# Editing a minibinder against the ATP synthase epsilon chain

The target is the ATP synthase epsilon chain from Cyanophyceae.

Target sequence: MANTFELTLLLPDRVLLSVQATKVGGDAVNGSFVVLPRHIDFVTVLIPGILSVQKDTAEQIYLAIDQGILVKRGASVWISVLQAIQGDNLEQLDQTVEQEFRQLDERQKQTRTALIQLEANFMRGMTNFGKAYRDV

Starting binder sequence: SKKIYKLLRFLPYLLAYFEEKNLDIEGLEYFAAYLAAKLDKDNFDKDDKIEFGGGKIYTIDEIKKETSKTDFNSPDELIEFIKKLD

Structure prediction before any mutation:
């Protein structure tokens, strides 16, 4: 029945990619995965690695991604990650993953924690002010 | 909904926090599934099932019962709520 799914890749501040896809693969905490259009609904935690997307045009897209979460609901896949860089050169993408996403030092981890605090305060203000329009 | 998308976009920060604190991420997976179900406004079949990366399978109804609260007044409140979804 479904031959494609709508893939939406989310960064904290924008939508990076929105395409119709026939396949997405990558690395998750429980191992490598592949999602096809008829895959059952699925949630997994992504680890730093290469995300491979095959579009409905057969074009291959490659991205270096940082950690995040993937959710498939029906014909929709949402992927939310800390960072993502699209590229054509797999060797450069591999270097990006290793150097920028896997080898975080103490300062980078402390910066992430501070960002969580700031973002959570922003989200708290948003949810409190937007209660009348919240989905239930 | 813009709120649901903002919450989805915030999940990687929460994931980083949970990993740094060595907390169980199962609650985050539940919360992510709930947010995605809220975005799927045309498919609210309570008997639909979602598989999680560890092999556990839950219905949408079970996920909604676990995640009925979506108002949070502080980062600590949100974090504690997600921890209880374990």
């Amino acid at each position: 029945m479904a031959n494609t799914f709508e893939l939406t890749l989310l960064l904290p501040d924008r939508v990076l990619l929105s395409v119709q896809a026939t396949k997405v693969g990558g690395d998750a905490v429980n191992g490598s995965f592949v999602v096809l259009p008829r895959h059952i609904d699925f949630v997994t935690v992504l680890i730093p690695g290469i995300l491979s997307v095959q579009k409905d045009t057969a074009e291959q897209i490659y991205l270096a991604i940082d950690q995040g979460i993937l959710v498939k609901r029906g014909a929709s896949v949402w992927i939310s990650v800390l960072q993502a860089i699209q590229g054509d050169n797999l060797e450069q993408l591999d270097q990006t993953v290793e150097q920028e996403f896997r080898q975080l030092d103490e300062r980078q981890k402390q910066t992430r924690t501070a960002l969580i605090q700031l973002e959570a305060n922003f989200m708290r203000g948003m949810t409190n002010f937007g209660k009348a329009y919240r989905d239930v | 909904s813009k709120k649901i998308y903002k919450l989805l976009r915030f999940l990687p920060y929460l994931l980083a926090y949970f990993e740094e604190k060595n907390l169980d991420i199962e609650g985050l997976e539940y919360f992510a599934a709930y947010l995605a179900a809220k975005l799927d406004k045309d498919n609210f079949d309570k008997d639909d099932k979602i598989e999680f990366g560890g092999g556990k399978i839950y219905t949408i109804d079970e996920i909604k019962k676990e995640t009925s609260k979506t108002d949070f007044n502080s980062p600590d409140e949100l974090i504690e709520f997600i921890k209880k979804l374990d």

All structures and binding outcomes here are computed predictions, not experimental measurements.

## Variant 1: Glu19 to Gln

Problem: The starting design is the first baseline. Its Glu19, in helix 1, grazes target Gln67. How does Gln compare?

Solution: Predicted affinity increases, and this variant becomes the baseline. Gln19 hydrogen-bonds to target Gln67 as the pose shifts. The amide may suit this partner because it can both donate and accept hydrogen bonds.

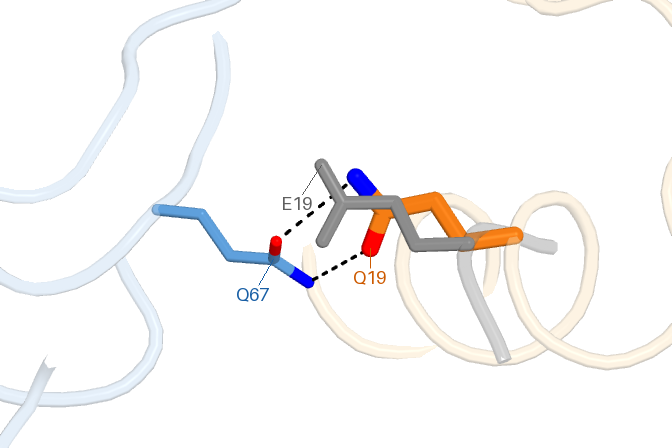
Glu19 to Gln beside target Gln67, with the old side chain gray, the new one orange and target residues blue. The close-ups each come from a single predicted structure, whose polar contacts are dashed; the text goes by what most predictions agree on, which may be fewer bonds.

## Variant 2: Lys3 to Phe

Problem: Binder Lys3, in helix 1, rests against target Ala132. What happens with Phe?

Solution: The variant underperforms in silico and is dropped. Phe3 meets target Phe129 instead, and binder Ile57 leaves target Ile40. The accompanying change of pose may cost more than the aromatic contact offers.

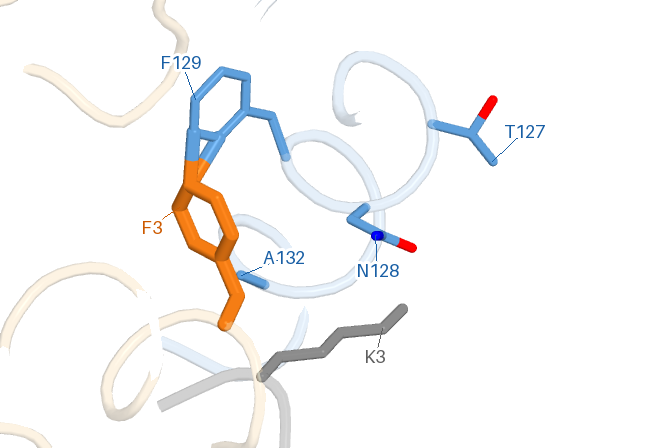
Lys3 to Phe, with target Thr127, Asn128, Phe129 and Ala132.

## Variant 3: Tyr5 to Ile, Phe10 to Met, Lys41 to Tyr

Problem: Binder Tyr5 and Phe10, in helix 1, brush target Trp78 and Glu119 respectively, while loop residue Lys41 skims target Asp135 and Val136. What do these edits do?

Solution: Predicted affinity is about the same, so the baseline stays. In a shifted pose, Met10 nestles among target Leu118, Asn121, Phe122 and Met126, while Ile5 and Tyr41 find no lasting partner. Gains and losses may cancel.

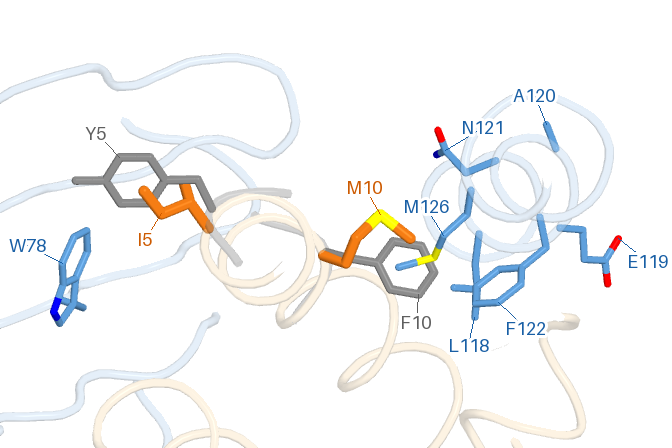
Phe10 to Met and Tyr5 to Ile, with target residues including Trp78, Leu118, Phe122 and Met126.

## Variant 4: Leu8 to Gln, Ala36 to Tyr, Lys38 to Gln

Problem: Binder Leu8, in helix 1, contacts target Leu10 and Trp78, and its backbone hydrogen-bonds to Ser80. In binder helix 2, Ala36 grazes target Val71 and Arg73, and Lys38 meets target Tyr133 and Val136. How does the combination fare?

Solution: It brings a predicted loss and is discarded. Gln8 keeps leucine's contacts, Tyr36 reaches target Val71 and Trp78, and Gln38 disengages. Binder Leu39 and Asp40 lose their packing against target Trp78 and Arg73. Tyrosine may crowd them, or polar Gln8 may suit its hydrophobic surroundings poorly.

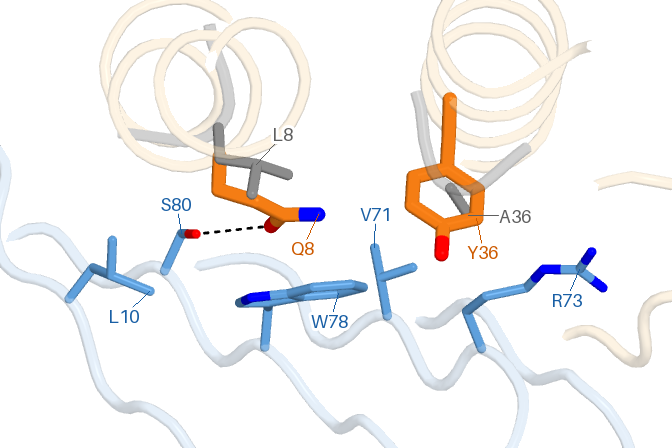
Leu8 to Gln and Ala36 to Tyr, with target Leu10, Val71, Arg73, Trp78 and Ser80.

## Variant 5: Pro12 to Asn, Ile50 to Asn, Glu51 to Met

Problem: Binder Pro12, in helix 1, sits against target Ser80, Val81 and Leu82. In binder strand 1, Ile50 touches target Asp41, while Glu51 contacts target Ile40 and Phe42 and pairs backbones with Asp41 and Val43. What follows from replacing them?

Solution: The predicted loss is large, and the baseline stands. No reliable pose emerges, so contacts cannot explain it. Polar asparagines may be poor substitutes for nonpolar packing residues.

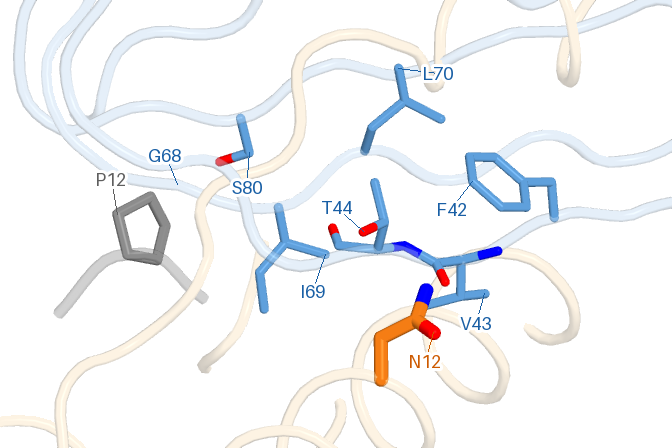
Pro12 to Asn, overlaid on the earlier design's pose, with target residues including Gly68, Ile69 and Ser80.

## Variant 6: Ile82 to Lys

Problem: Binder Ile82, in helix 4, leans on target Phe129. What does Lys do here?

Solution: Predicted affinity decreases sharply, so isoleucine stays. The pose moves, and Lys82 has no stable target contact. A charge probably disrupts hydrophobic packing, against the target or within the binder.

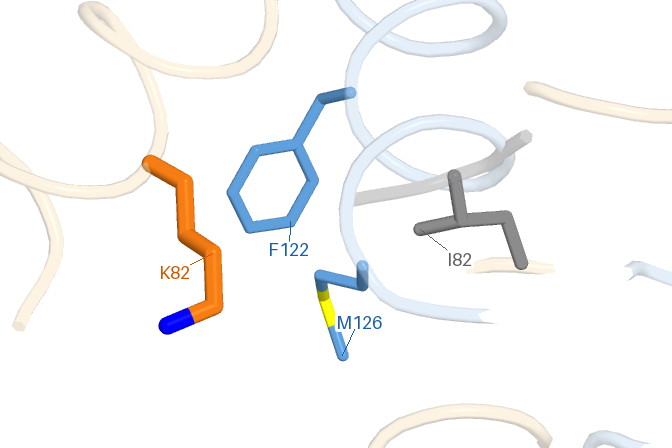
Ile82 to Lys, with the old binder overlaid on the new pose near target Phe122 and Met126.

## Variant 7: Phe10 to Trp, Leu11 to Val, Glu51 to Ser

Problem: In binder helix 1, Phe10 brushes target Glu119 and Leu11 contacts target Ile69. Binder Glu51 lies against target Ile40 and Phe42. How does this variant compare?

Solution: It underperforms heavily in silico and is dropped. Trp10 lacks a steady partner, while Val11 still touches target Ile69. Ser51 keeps the strand pairing and adds a hydrogen bond to target Asp41's backbone, but loses Phe42. Shorter side chains may pack less well, though no edit is isolated.

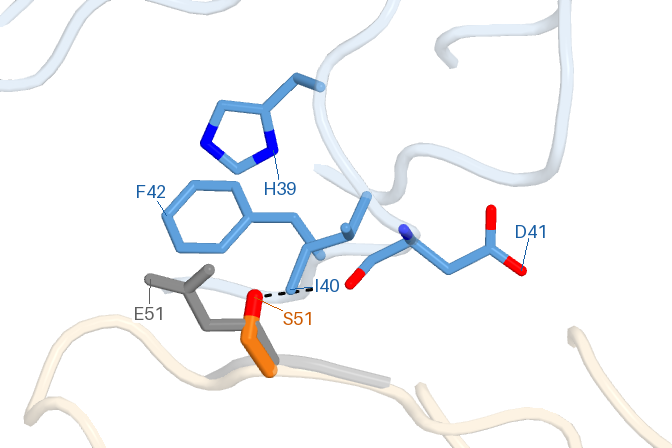
Glu51 to Ser, with target His39, Ile40, Asp41 and Phe42.

## Variant 8: Pro12 to Val, Leu28 to Val, Ile50 to Val

Problem: Binder Pro12 contacts target Ser80 through Leu82, Leu28 in helix 2 meets target Ile69, and Ile50 touches target Asp41. What happens when each becomes valine?

Solution: The variant outperforms the baseline in silico and replaces it. Val12 adds target Gly68 to its contacts and Val50 adds target Phe42, while Val28 only grazes target Ile69. Binder Arg9 gains a hydrogen bond to target Leu11's backbone. Removing proline may let helix 1 settle better, but the credit cannot be divided.

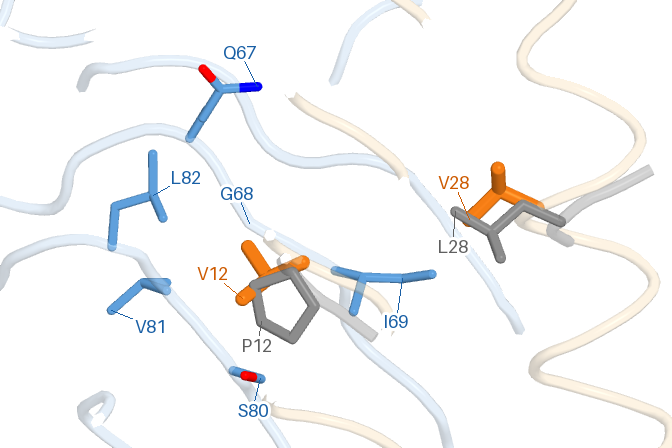
Pro12 to Val and Leu28 to Val, with target Gln67 through Ile69 and Ser80 through Leu82.

## Variant 9: Lys6 to Leu, Ala36 to Val, Glu51 to Leu

Problem: Binder Lys6, in helix 1, has no steady target partner, and Ala36 skims target Val71 and Arg73. Binder Glu51 now contacts target His39, Ile40 and Phe42. How do more hydrophobic residues fare?

Solution: A large predicted loss leaves the baseline in place. Leu6 reaches target Thr127 and Val36 rests against target Val71 and Arg73, but Leu51 loses target His39. Losing glutamate beside histidine may outweigh the added packing.

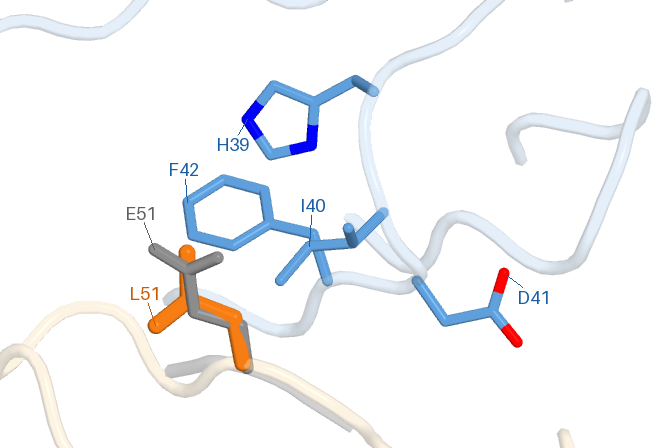
Glu51 to Leu, with target His39, Ile40, Asp41 and Phe42.

## Variant 10: Glu29 to Met, Ala36 to Val, Glu51 to Leu

Problem: Binder Glu29, in helix 2, lies across target Val43 and Val45. What if Met replaces it, alongside the same edits at binder positions 36 and 51?

Solution: Predicted affinity decreases, and no edit is kept. Met29 adds target Thr44, and Val36 contacts target Val71, Arg73 and Trp78. Leu51 again loses target His39, making it a plausible cause.

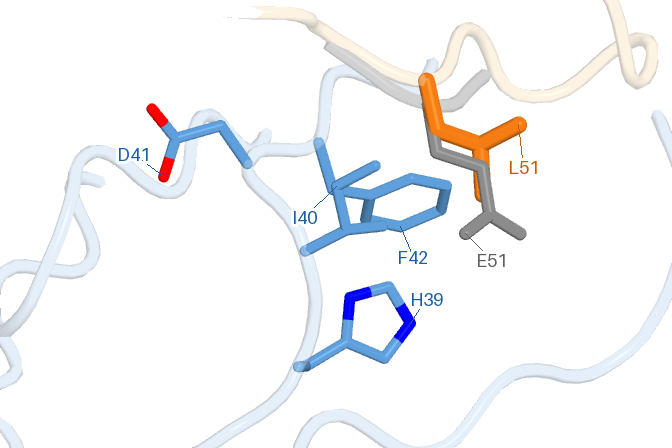
Glu51 to Leu beside target His39 through Phe42.

## Variant 11: Gly53 to Glu, Leu78 to Ile, Ile82 to Tyr

Problem: Binder loop residue Gly53 shares a backbone hydrogen bond with target Val43. Binder Leu78 and Ile82, in helix 4, have no lasting target contact in this baseline. What is the effect?

Solution: The variant underperforms greatly in silico and is discarded. Its placement is too uncertain to reveal contacts. Glutamate may not fit where glycine approaches the target strand, or the helix edits may disturb the fold.

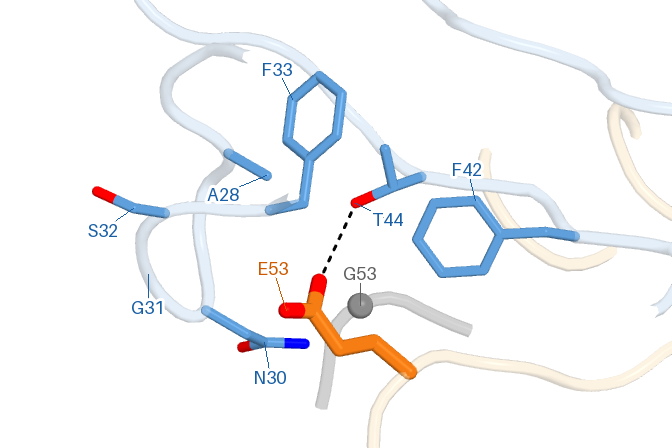
Gly53 to Glu, with target residues including Asn30, Phe42 and Thr44.

## Variant 12: Asp40 to Tyr

Problem: Binder loop residue Asp40 forms a salt bridge with target Arg73. How does Tyr compare?

Solution: Predicted affinity decreases steeply, so aspartate remains. Tyr40 lies against target Arg73 and Trp78, but the salt bridge disappears, as does the hydrogen bond from binder Asn43's backbone to that arginine. Aromatic packing apparently cannot replace this polar network.

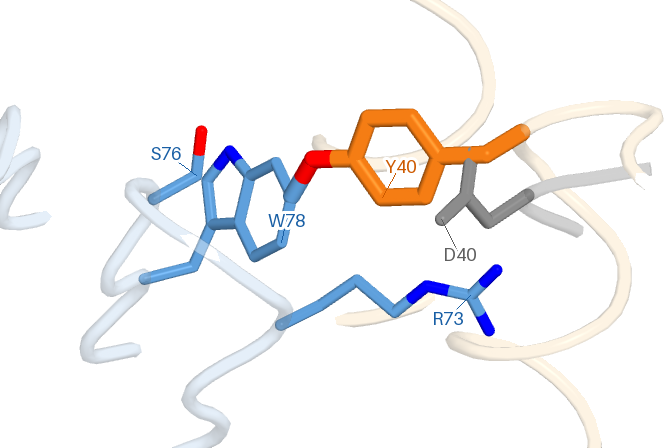
Asp40 to Tyr, with target Arg73, Ser76 and Trp78.

## Variant 13: Glu51 to Leu

Problem: Binder Glu51 contacts target His39, Ile40 and Phe42 from strand 1. What does Leu do on its own?

Solution: It causes a large predicted loss and is dropped. Backbone pairing survives, but the target His39 contact goes, and binder Ile57 leaves target Ile40. This edit could therefore account for variants 9 and 10. Glutamate's reach and polar tip probably suit the histidine better.

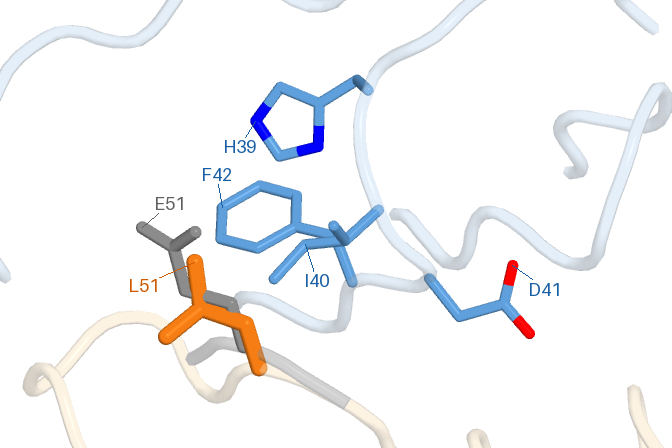
Glu51 to Leu alongside target His39, Ile40, Asp41 and Phe42.

## Variant 14: Tyr13 to Asn, Val50 to Ile, Glu77 to Trp

Problem: Binder Tyr13, in helix 1, sits among target Pro12, Leu82 and Leu115. Binder Val50 meets target Asp41 and Phe42, while Glu77 in binder helix 4 has no stable target partner. What results?

Solution: Predicted affinity decreases greatly, and the baseline holds. Asn13 trades tyrosine's packing for a hydrogen bond to target Glu119. Ile50 adds target Val43 and Trp77 finds target Met123, but the shifted pose loses hydrogen bonds to target Arg14, Arg73 and Ser80. The aromatic ring may have anchored helix 1.

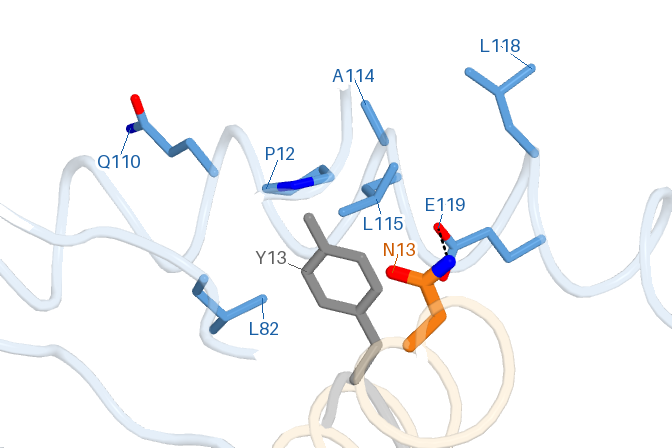
Tyr13 to Asn, with target residues including Pro12, Leu82, Leu115 and Glu119.

## Variant 15: Asp76 to Glu

Problem: Binder Asp76, in helix 4, makes no persistent target contact. What does lengthening it do?

Solution: Predicted affinity is essentially unchanged, and the edit is not kept. Glu76 also lacks a target partner, so preserving the charge here probably changes little.

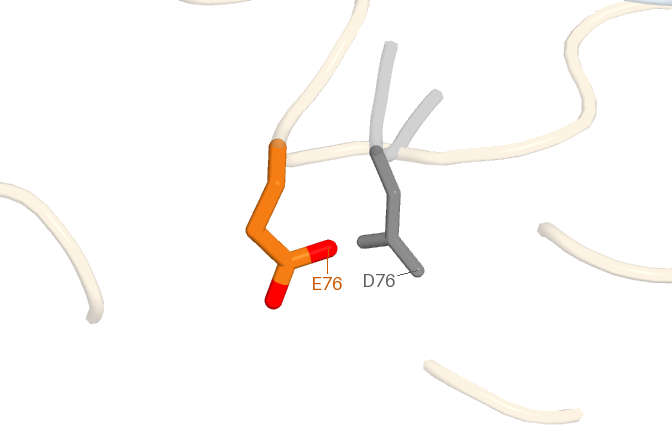
Asp76 to Glu, with the old binder overlaid on the new pose and no target residue close enough to draw.

## Variant 16: Phe44 to Ile, Gly54 to Glu, Leu85 to Pro

Problem: In the binder's loops, Phe44 grazes target Arg73 and Gly54's backbone hydrogen-bonds to target Asn30. Binder Leu85, in helix 4, has no steady target contact. How do the replacements fare?

Solution: They bring a large predicted loss and are discarded. Glu54 keeps the backbone bond, Ile44 and Pro85 lack target partners, and binder Asn43 loses its bond to target Arg73. Altered loop geometry or a proline-disrupted helix may be responsible.

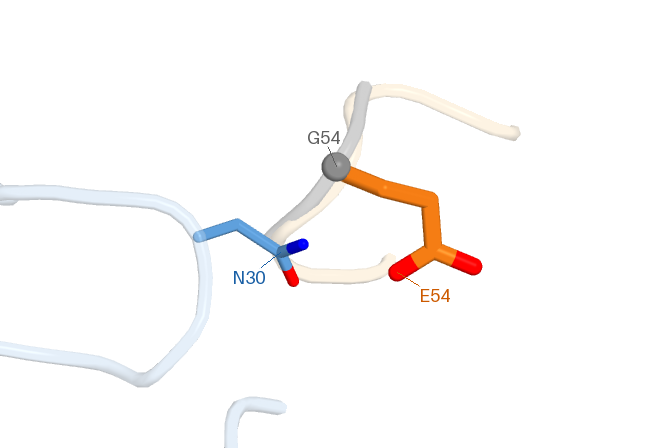
Gly54 to Glu beside target Asn30.

## Variant 17: Ala36 to Val

Problem: Binder Ala36 lightly touches target Val71 and Arg73. What does Val do alone?

Solution: The variant roughly matches the baseline in silico, so alanine stays. Val36 fits against target Val71, Arg73 and Trp78 without evident benefit. It seems tolerated, and is unlikely to explain variants 9 and 10.

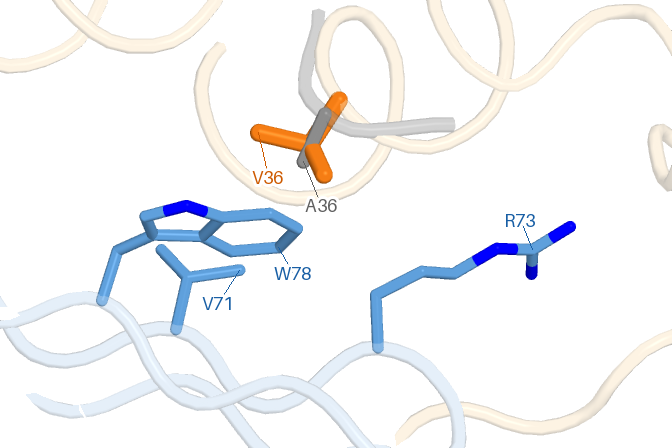
Ala36 to Val, with target Val71, Arg73 and Trp78.

## Variant 18: Asp40 to Ala, Ile57 to Met, Leu85 to Val

Problem: Binder Asp40 pairs its charge with target Arg73, Ile57 in strand 2 contacts target Ile40, and binder Leu85 lacks a target partner. What happens when all are replaced?

Solution: The variant underperforms by a wide margin in silico and is dropped. Without a dependable pose, contacts offer no explanation. Removing the salt bridge is a likely contributor, given variant 12.

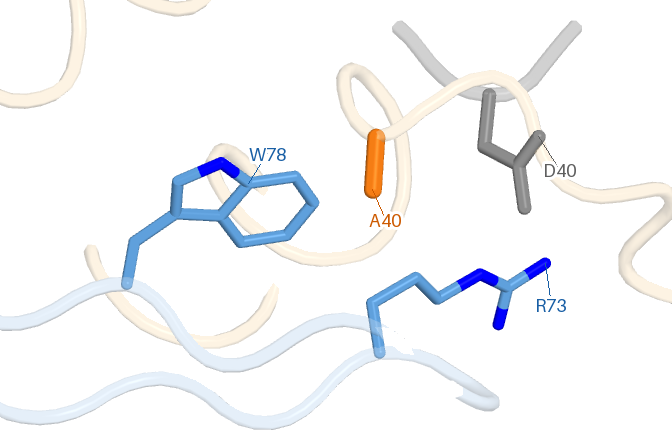
Asp40 to Ala, overlaid on the earlier design's pose, with target Arg73 and Trp78.

## The resulting design

Variant 8 is the best overall, carrying Pro12 to Val, Glu19 to Gln, Leu28 to Val and Ile50 to Val. It shows a large predicted gain over the start, with a confidently modelled interface.

Final binder sequence: SKKIYKLLRFLVYLLAYFQEKNLDIEGVEYFAAYLAAKLDKDNFDKDDKVEFGGGKIYTIDEIKKETSKTDFNSPDELIEFIKKLD

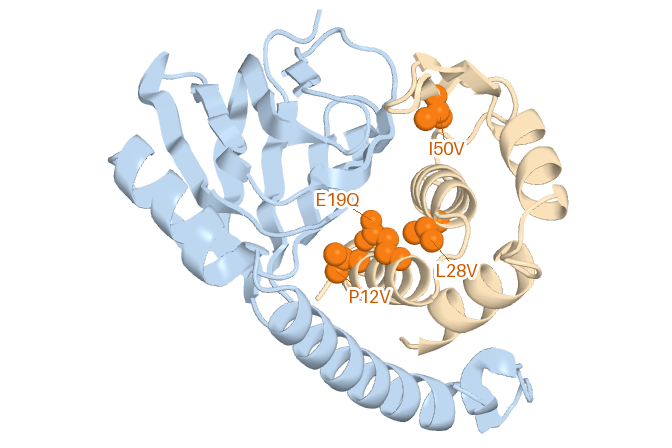
The whole final complex, with the target pale blue, the binder pale orange and side chains that differ from the start as orange spheres.

## What this target wants from a binder

Along binder helix 1, the predictions favor nonpolar or aromatic side chains: Ile4, Tyr5 and Leu8 around target Trp78, and Val12 and Tyr13 around target Leu82. Binder Arg9 hydrogen-bonds to the target backbone, and an amide at binder position 19 suits target Gln67. The valines at 12, 28 and 50 are supported only as a group.

Binder residues 50 to 53 run along target Asp41 through Val43, with backbone pairing from Glu51 and Gly53. The predictions favor keeping that glycine and, more clearly, the glutamate beside target His39. They also favor acidic residues around target Arg73, supplied by binder Asp40 and Asp48.

The predictions argue against trading binder Asp40 or Glu51 for hydrophobic residues, or introducing Phe3 or Lys82. Combined edits also caution against polar replacements at binder positions 8, 12, 13 and 50, and against replacing Gly53 or Gly54. Extra contacts alone do not ensure a predicted gain.